The surface that this binder covered, on a STAS domain-containing protein from Nitrospirota, was built mostly from helices, with a few loop residues alongside. It offered a group of acidic side chains, a stretch mixing serines with isoleucines, and a patch of valine, methionine and leucine.

Target sequence: MNNFSILSKTINGIVIFLPKGYVNDLGAENLEHACEEFLSKEMKKVVINFSEIQYINSIGASIFTGIVQKIAEHNGMLCFTNMKKVHSDVFEMLGITRHVKVFKEEKDAVNFLKESN

Starting minibinder, with 67 residues in three helices: MTDEEWRARYERHLARLKRWLEANGKSPGKIKAVIDKFREAGELSQIDPELANRQWFELAREMVKLL

The predicted pose of the binder on its target:
């Protein structure tokens, strides 16, 4: 049985990813590729909802630096929602959260992105 | 996937992380410390994922203290 999956949905030009399960190198690479696909279609407002992520291992976390960089290269906006403290602490240490708006709940990120240019 | 292919993918990700840390102004000493810890955690995750998860939490605490 597969321990990783990604649900994606779109709302008013915003793509929302809900990765589920164990985010290792393969899971994070899949998420990165999914982001690239939407960016190539000019969907530059991205939310990643962490609520269904069970674990992120070290290499999975490092791949998020690539996701942040690709979105920045497209002049997009990236939000994280529903993060556990341990994950947000590591992402702060890596410098990731300087480039991302963090919200407690998905609806707050969507509202923020709807009002952004 | 062969062990060689896996290691090549893995080292590619560490190289990306290294470039990211350089772009974010981290010193060479801190970068080496971070890359070494990530390499150790990655190697362990292939052998004992549950232990690697515990080390990941400890790694997070150590790295916060280093900064």
């Amino acid at each position: 049985m597969n321990n990783f999956s990604i649900l994606s949905k779109t709302i008013n030009g915003i793509v929302i990813f809900l990765p589920k399960g164990y985010v290792n190198d393969l899971g994070a690479e899949n998420l990165e590729h999914a982001c690239e696909e939407f960016l190539s279609k000019e969907m530059k407002k991205v939310v990643i909802n962490f609520s269904e992520i069970q674990y992120i291992n070290s290499i999975g976390a490092s791949i998020f630096t690539g996701i942040v960089q690709k979105i920045a290269e497209h002049n997009g906006m990236l939000c994280f929602t529903n993060m556990k403290k341990v994950h947000s602490d590591v992402f702060e240490m890596l410098g990731i959260t300087r480039h991302v708006k963090v919200f407690k709940e998905e609806k707050d990120a969507v509202n923020f992105l709807k009002e952004s240019n | 996937m062969t062990d060689e292919e896996w290691r090549a993918r893995y080292e590619r990700h560490l190289a990306r992380l290294k470039r990211w840390l350089e772009a974010n102004g981290k010193s060479p000493g801190k970068i080496k410390a971070v890359i070494d810890k990530f390499r150790e955690a990655g190697e362990l995750s292939q052998i004992d994922p549950e232990l690697a998860n515990r080390q990941w939490f400890e790694l997070a605490r150590e790295m916060v203290k280093l900064l």

All structures and outcomes described here were computational predictions, and none was checked by experiment. Each variant was compared with the parent, meaning the best design up to that point.

L17K+M63A made the modelled interaction much weaker. In the parent, binder L17 on helix 1 rested against target S62, and binder M63 on helix 3 met target M93. The variant could not be placed reliably on the target, so its contacts were unknown. Burying a charge and shortening a nonpolar side chain were both plausible costs, but they could not be separated.

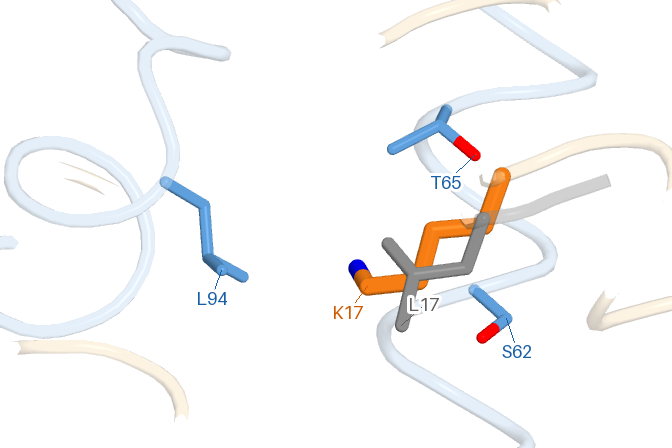
L17K is shown with the old side chain in gray, the new one in orange, and target S62, T65 and L94 in blue. Only one of the repeated predictions is pictured each time, with dashes for its possible hydrogen bonds; a bond that most other predictions lack is treated as absent in the text.

H13F was predicted to be strongly deleterious. The histidine, on binder helix 1, had hydrogen-bonded to target E29 while lying against I59 and I63. No trustworthy complex emerged for the variant. Phenylalanine keeps a ring but cannot donate that hydrogen bond, which suggested that the polar side of histidine mattered next to the acid.

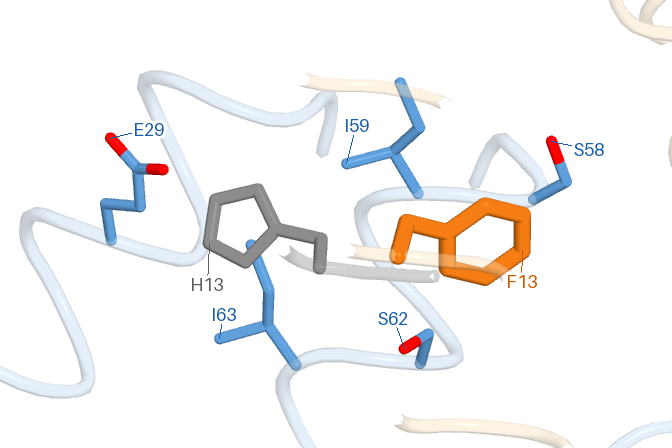
H13F is shown among target E29, S58, I59, S62 and I63.

L17E+F38I underperformed in silico. Binder F38, on helix 2, had covered target S58, S62 and L94, sharing S62 with binder L17. The variant's placement was again uncertain. A charge at position 17, the loss of the broad aromatic ring, or both might have been responsible.

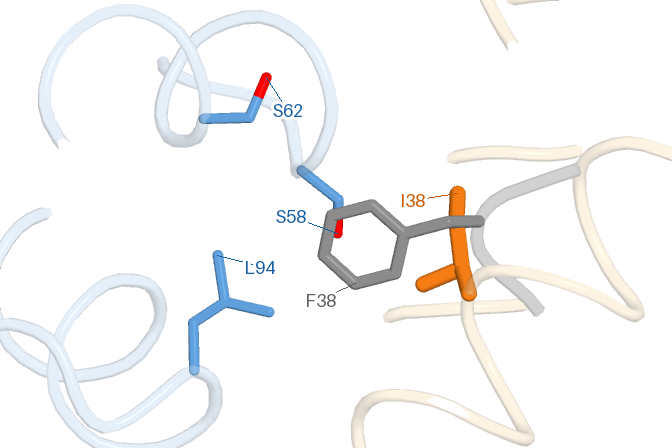
F38I is shown beside target S58, S62 and L94.

W6N+L14V was predicted to be neutral, and the starting design remained the parent. On binder helix 1, W6 had only grazed target D25, and L14 had grazed target I59. Neither replacement kept a consistent contact, while binder F38 traded target L94 for I59. Such marginal contacts apparently left little to lose.

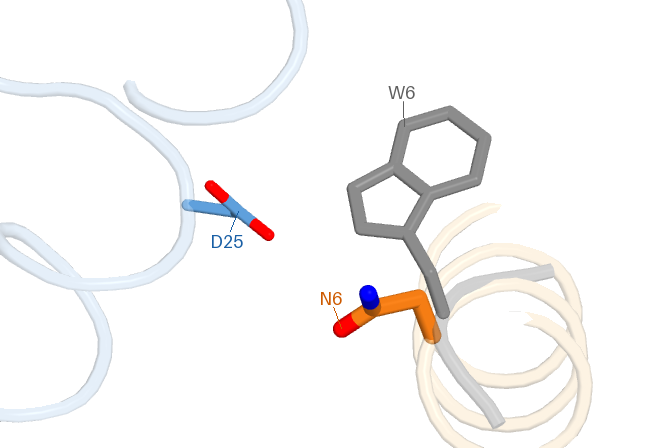
W6N is shown near target D25.

K26F+A41L strengthened the modelled interaction and became the parent. Binder K26, in a loop, had held its positive charge close to target R98, whereas phenylalanine lay against target L94 and G95. The binder also gained a backbone hydrogen bond between its N24 and target R98, and contact between its F57 and target Y55. Position 41, on helix 2, only brushed target S58 before and after. Exchanging repulsion for packing at position 26 was the likelier explanation, although neither mutation was tested alone.

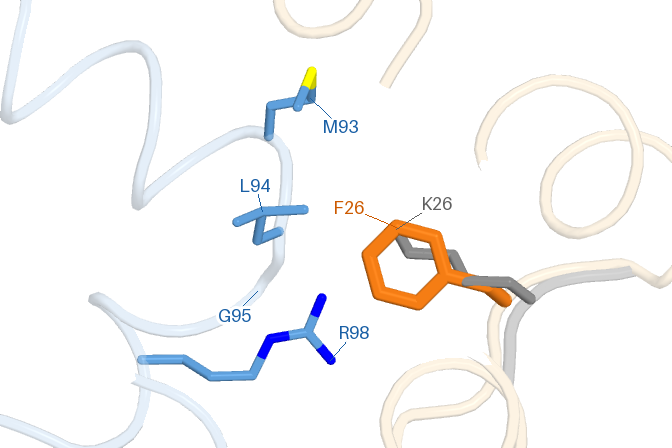
K26F is shown with target M93, L94, G95 and R98.

W56L outperformed that parent by a wide margin in silico and was carried forward. The tryptophan, on binder helix 3, had hydrogen-bonded to the backbone of target I56 and touched N57, S58, A61, V90 and M93. Leucine kept only N57, S58 and V90. Elsewhere, binder Y10 gained a hydrogen bond to target S58, binder L17 reached target L94, and binder F26 reached target R98, while binder F57 left target Y55. The smaller side chain may have let the whole binder settle more closely, a reminder that a residue with many contacts can still fit poorly.

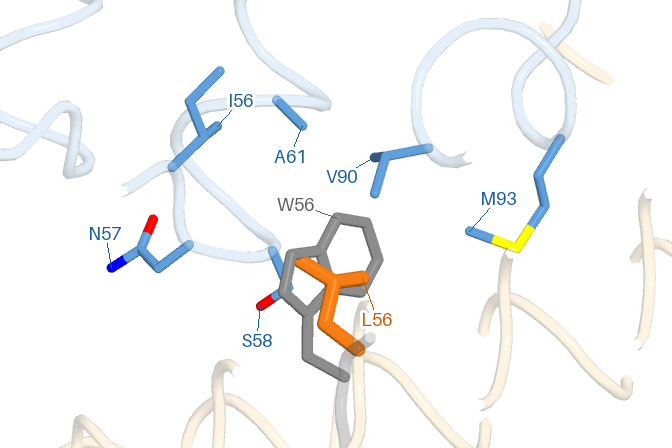
W56L is shown among target I56, N57, S58, A61, V90 and M93.

Y10A+L59F was predicted to be beneficial, and both mutations joined the parent. On binder helix 1, alanine gave up the tyrosine's hydrogen bond to target S58 but still touched target I59. On helix 3, phenylalanine met target M93, as leucine had. Binder W6 now hydrogen-bonded to target D25, binder L14 pressed against target I59, and binder F38 made a backbone hydrogen bond with target S58, which lost contact with binder L41. Removing bulk may again have improved the seating, but the credit belonged to the pair.

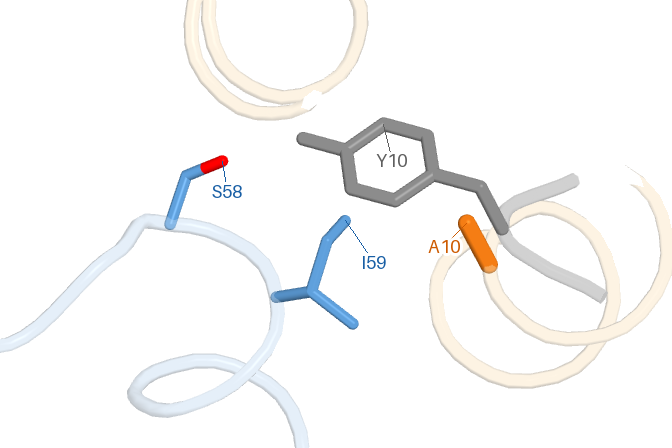
Y10A is shown next to target S58 and I59.

L17S left the modelled interaction essentially unchanged and was not kept. Leucine had lain against target S62 and L94, whereas serine hydrogen-bonded to target T65 and to S62, including its backbone. New contacts also linked binder H13, V34 and E50 to target S62, M93 and Y55, respectively. Polar bonds seemed to offset the lost packing. Position 17 therefore did not have to be hydrophobic in this parent, though the earlier paired mutations left charged residues suspect.

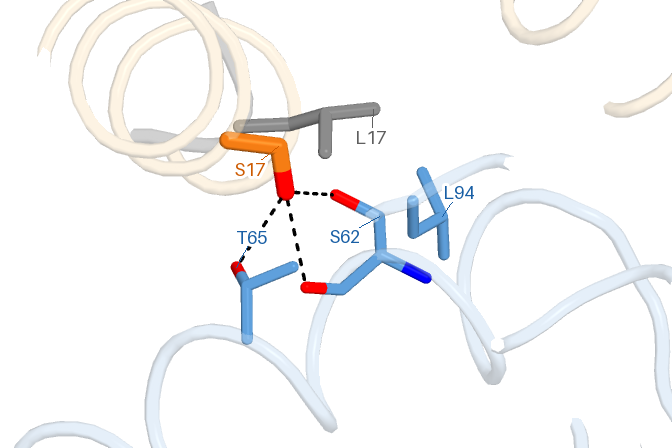
L17S is shown with target S62, T65 and L94.

With R9H+L56T, the modelled interaction got weaker. Binder R9, on helix 1, had formed salt bridges with target D25 and E29; histidine merely touched the first and hydrogen-bonded to the second. Threonine at binder position 56 only skimmed target S58 and V90 and no longer met N57. Either the lost charge pairing or the looser packing could have explained the decline.

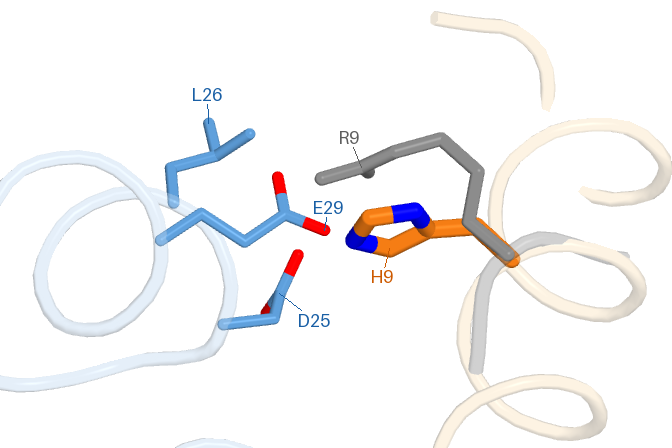
R9H is shown facing target D25, L26 and E29.

F59Y performed on a par with the parent in silico and was set aside. Both rings lay against target M93, although binder F26 lost its own contact with that methionine. The added hydroxyl found no evident partner.

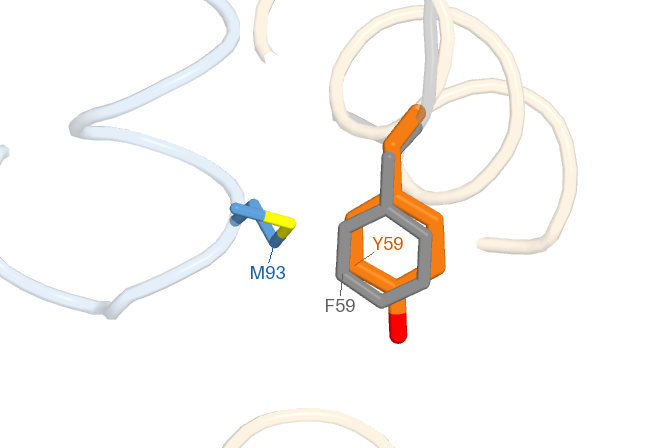
F59Y is shown beside target M93.

W6Y+L56N was predicted to be deleterious. Tyrosine at binder position 6 still touched target D25 but lost the hydrogen bond to it and the contact with target I59. Asparagine at position 56 made only glancing contacts with target I56, N57, S58 and V90, and binder F57 came away from target H87 and V90. Both variants with a small polar residue at 56 had thus underperformed, suggesting a need for nonpolar packing there, although each carried a second mutation.

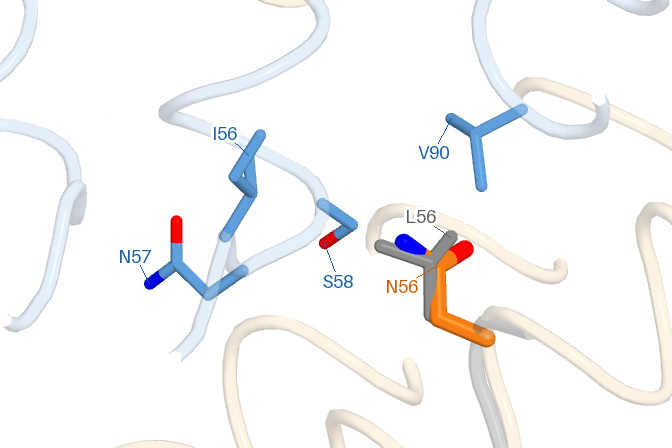
L56N is shown among target I56, N57, S58 and V90.

F26Y+F57L made no appreciable difference to the prediction, so the parent stood. In the binder loop, tyrosine replaced packing against target M93, L94 and G95 with hydrogen bonds to R98 and to the backbones of M93 and G95. On helix 3, leucine retained target V86 but not H87 or V90. The mutations might each have been harmless, or their effects might have cancelled.

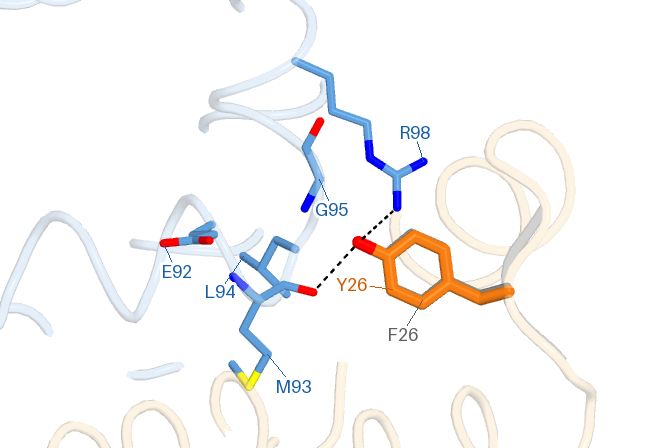
F26Y is shown with target E92, M93, L94, G95 and R98.

P49Y came out neutral in silico and was not adopted. The proline, on binder helix 3, had touched target Y22. Tyrosine reached both Y22 and Y55 of the target, and binder E50 gained a hydrogen bond to Y55. The contacts did not explain why these additions brought no benefit.

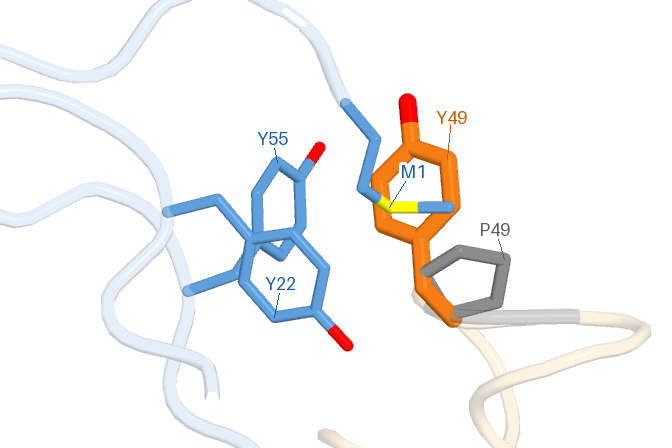
P49Y is shown near target M1, Y22 and Y55.

Under W6R+R61K, the modelled interaction held steady and the parent was retained. Arginine at binder position 6 only brushed target D25, giving up the tryptophan's hydrogen bond and packing, and binder R9 lost its salt bridge to that aspartate. Binder position 61, on helix 3, scarcely reached target D89 with either side chain. The bonds to D25 therefore appeared dispensable in this setting.

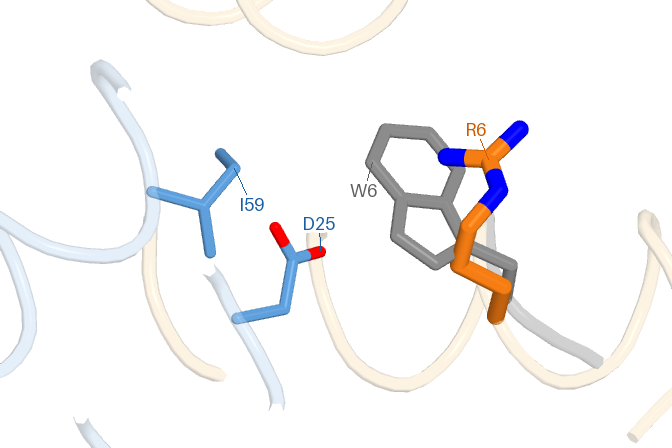
W6R is shown with target D25 and I59.

F57N was predicted to have little effect and was not carried forward. The binder's phenylalanine had spanned target V86, H87 and V90, whereas asparagine met only V86. Binder N53 also lost its hydrogen bond to the backbone of target I56. As the earlier leucine had hinted, a ring at position 57 seemed to contribute little.

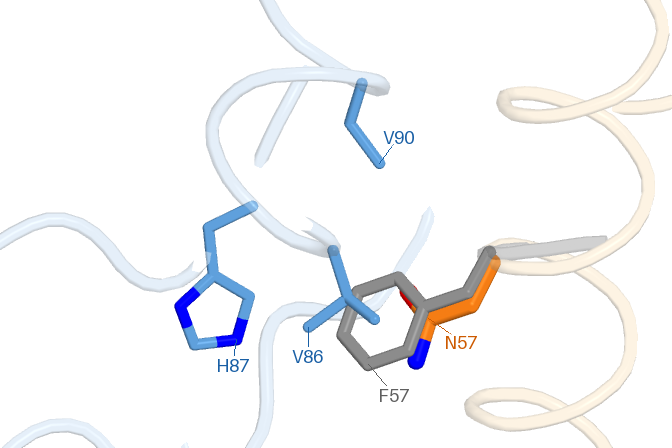
F57N is shown alongside target V86, H87 and V90.

P49A roughly matched the parent in silico and did not replace it. Alanine touched target Y22 just as proline had. With proline, tyrosine and alanine performing alike, this binder position looked permissive.

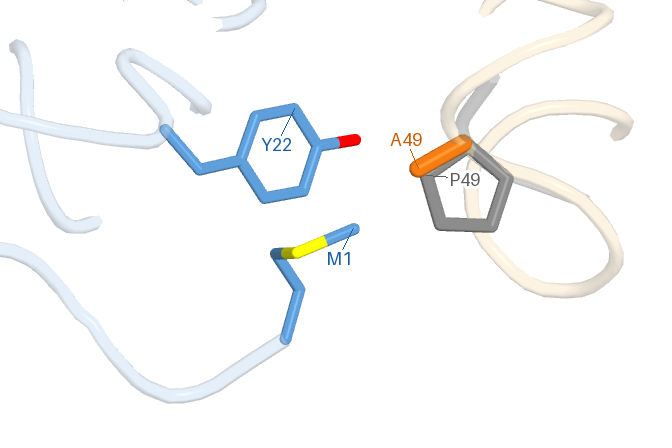
P49A is shown near target M1 and Y22.

The best design overall carried Y10A+K26F+A41L+W56L+L59F. It far outperformed the starting design in silico, and its interface was predicted with confidence.

Final sequence: MTDEEWRARAERHLARLKRWLEANGFSPGKIKAVIDKFRELGELSQIDPELANRQLFEFAREMVKLL

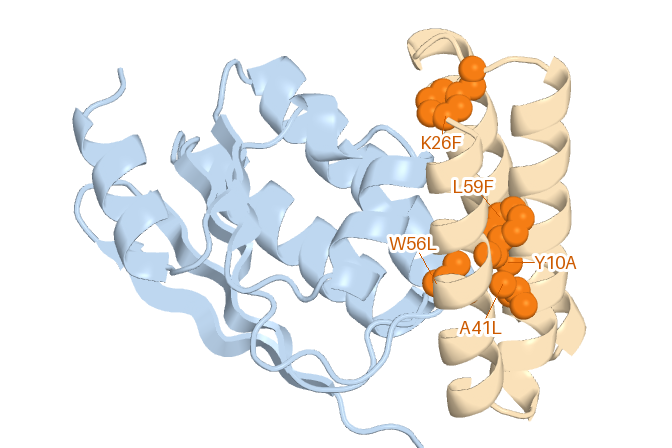
The whole final complex is shown with the target in pale blue, the binder in pale orange, and side chains that differ from the start as orange spheres.

The predictions favored a binder whose first helix met the target's acids with polar partners. The clearest case was binder H13 at target E29, accompanied by salt bridges from binder R9 and the untested R16. Nonpolar contacts carried much of the remaining interface: binder W20, also untested, lay against target T65, V68 and I96, binder F38 spanned target S58 to L94 through contacts with S62 and M93, and binder F59 and M63 met target M93. The favored designs had an uncharged aromatic residue at position 26 beside target R98, a medium-sized leucine at 56, and alanine at 10 together with an aromatic ring at 59. Position 17 accepted leucine or serine, while 49 and 57 tolerated quite different side chains. The predictions argued most directly against phenylalanine at 13 and tryptophan at 56. On the less certain evidence of paired mutations, they also disfavored lysine at 26, a charge at 17 and small polar residues at 56.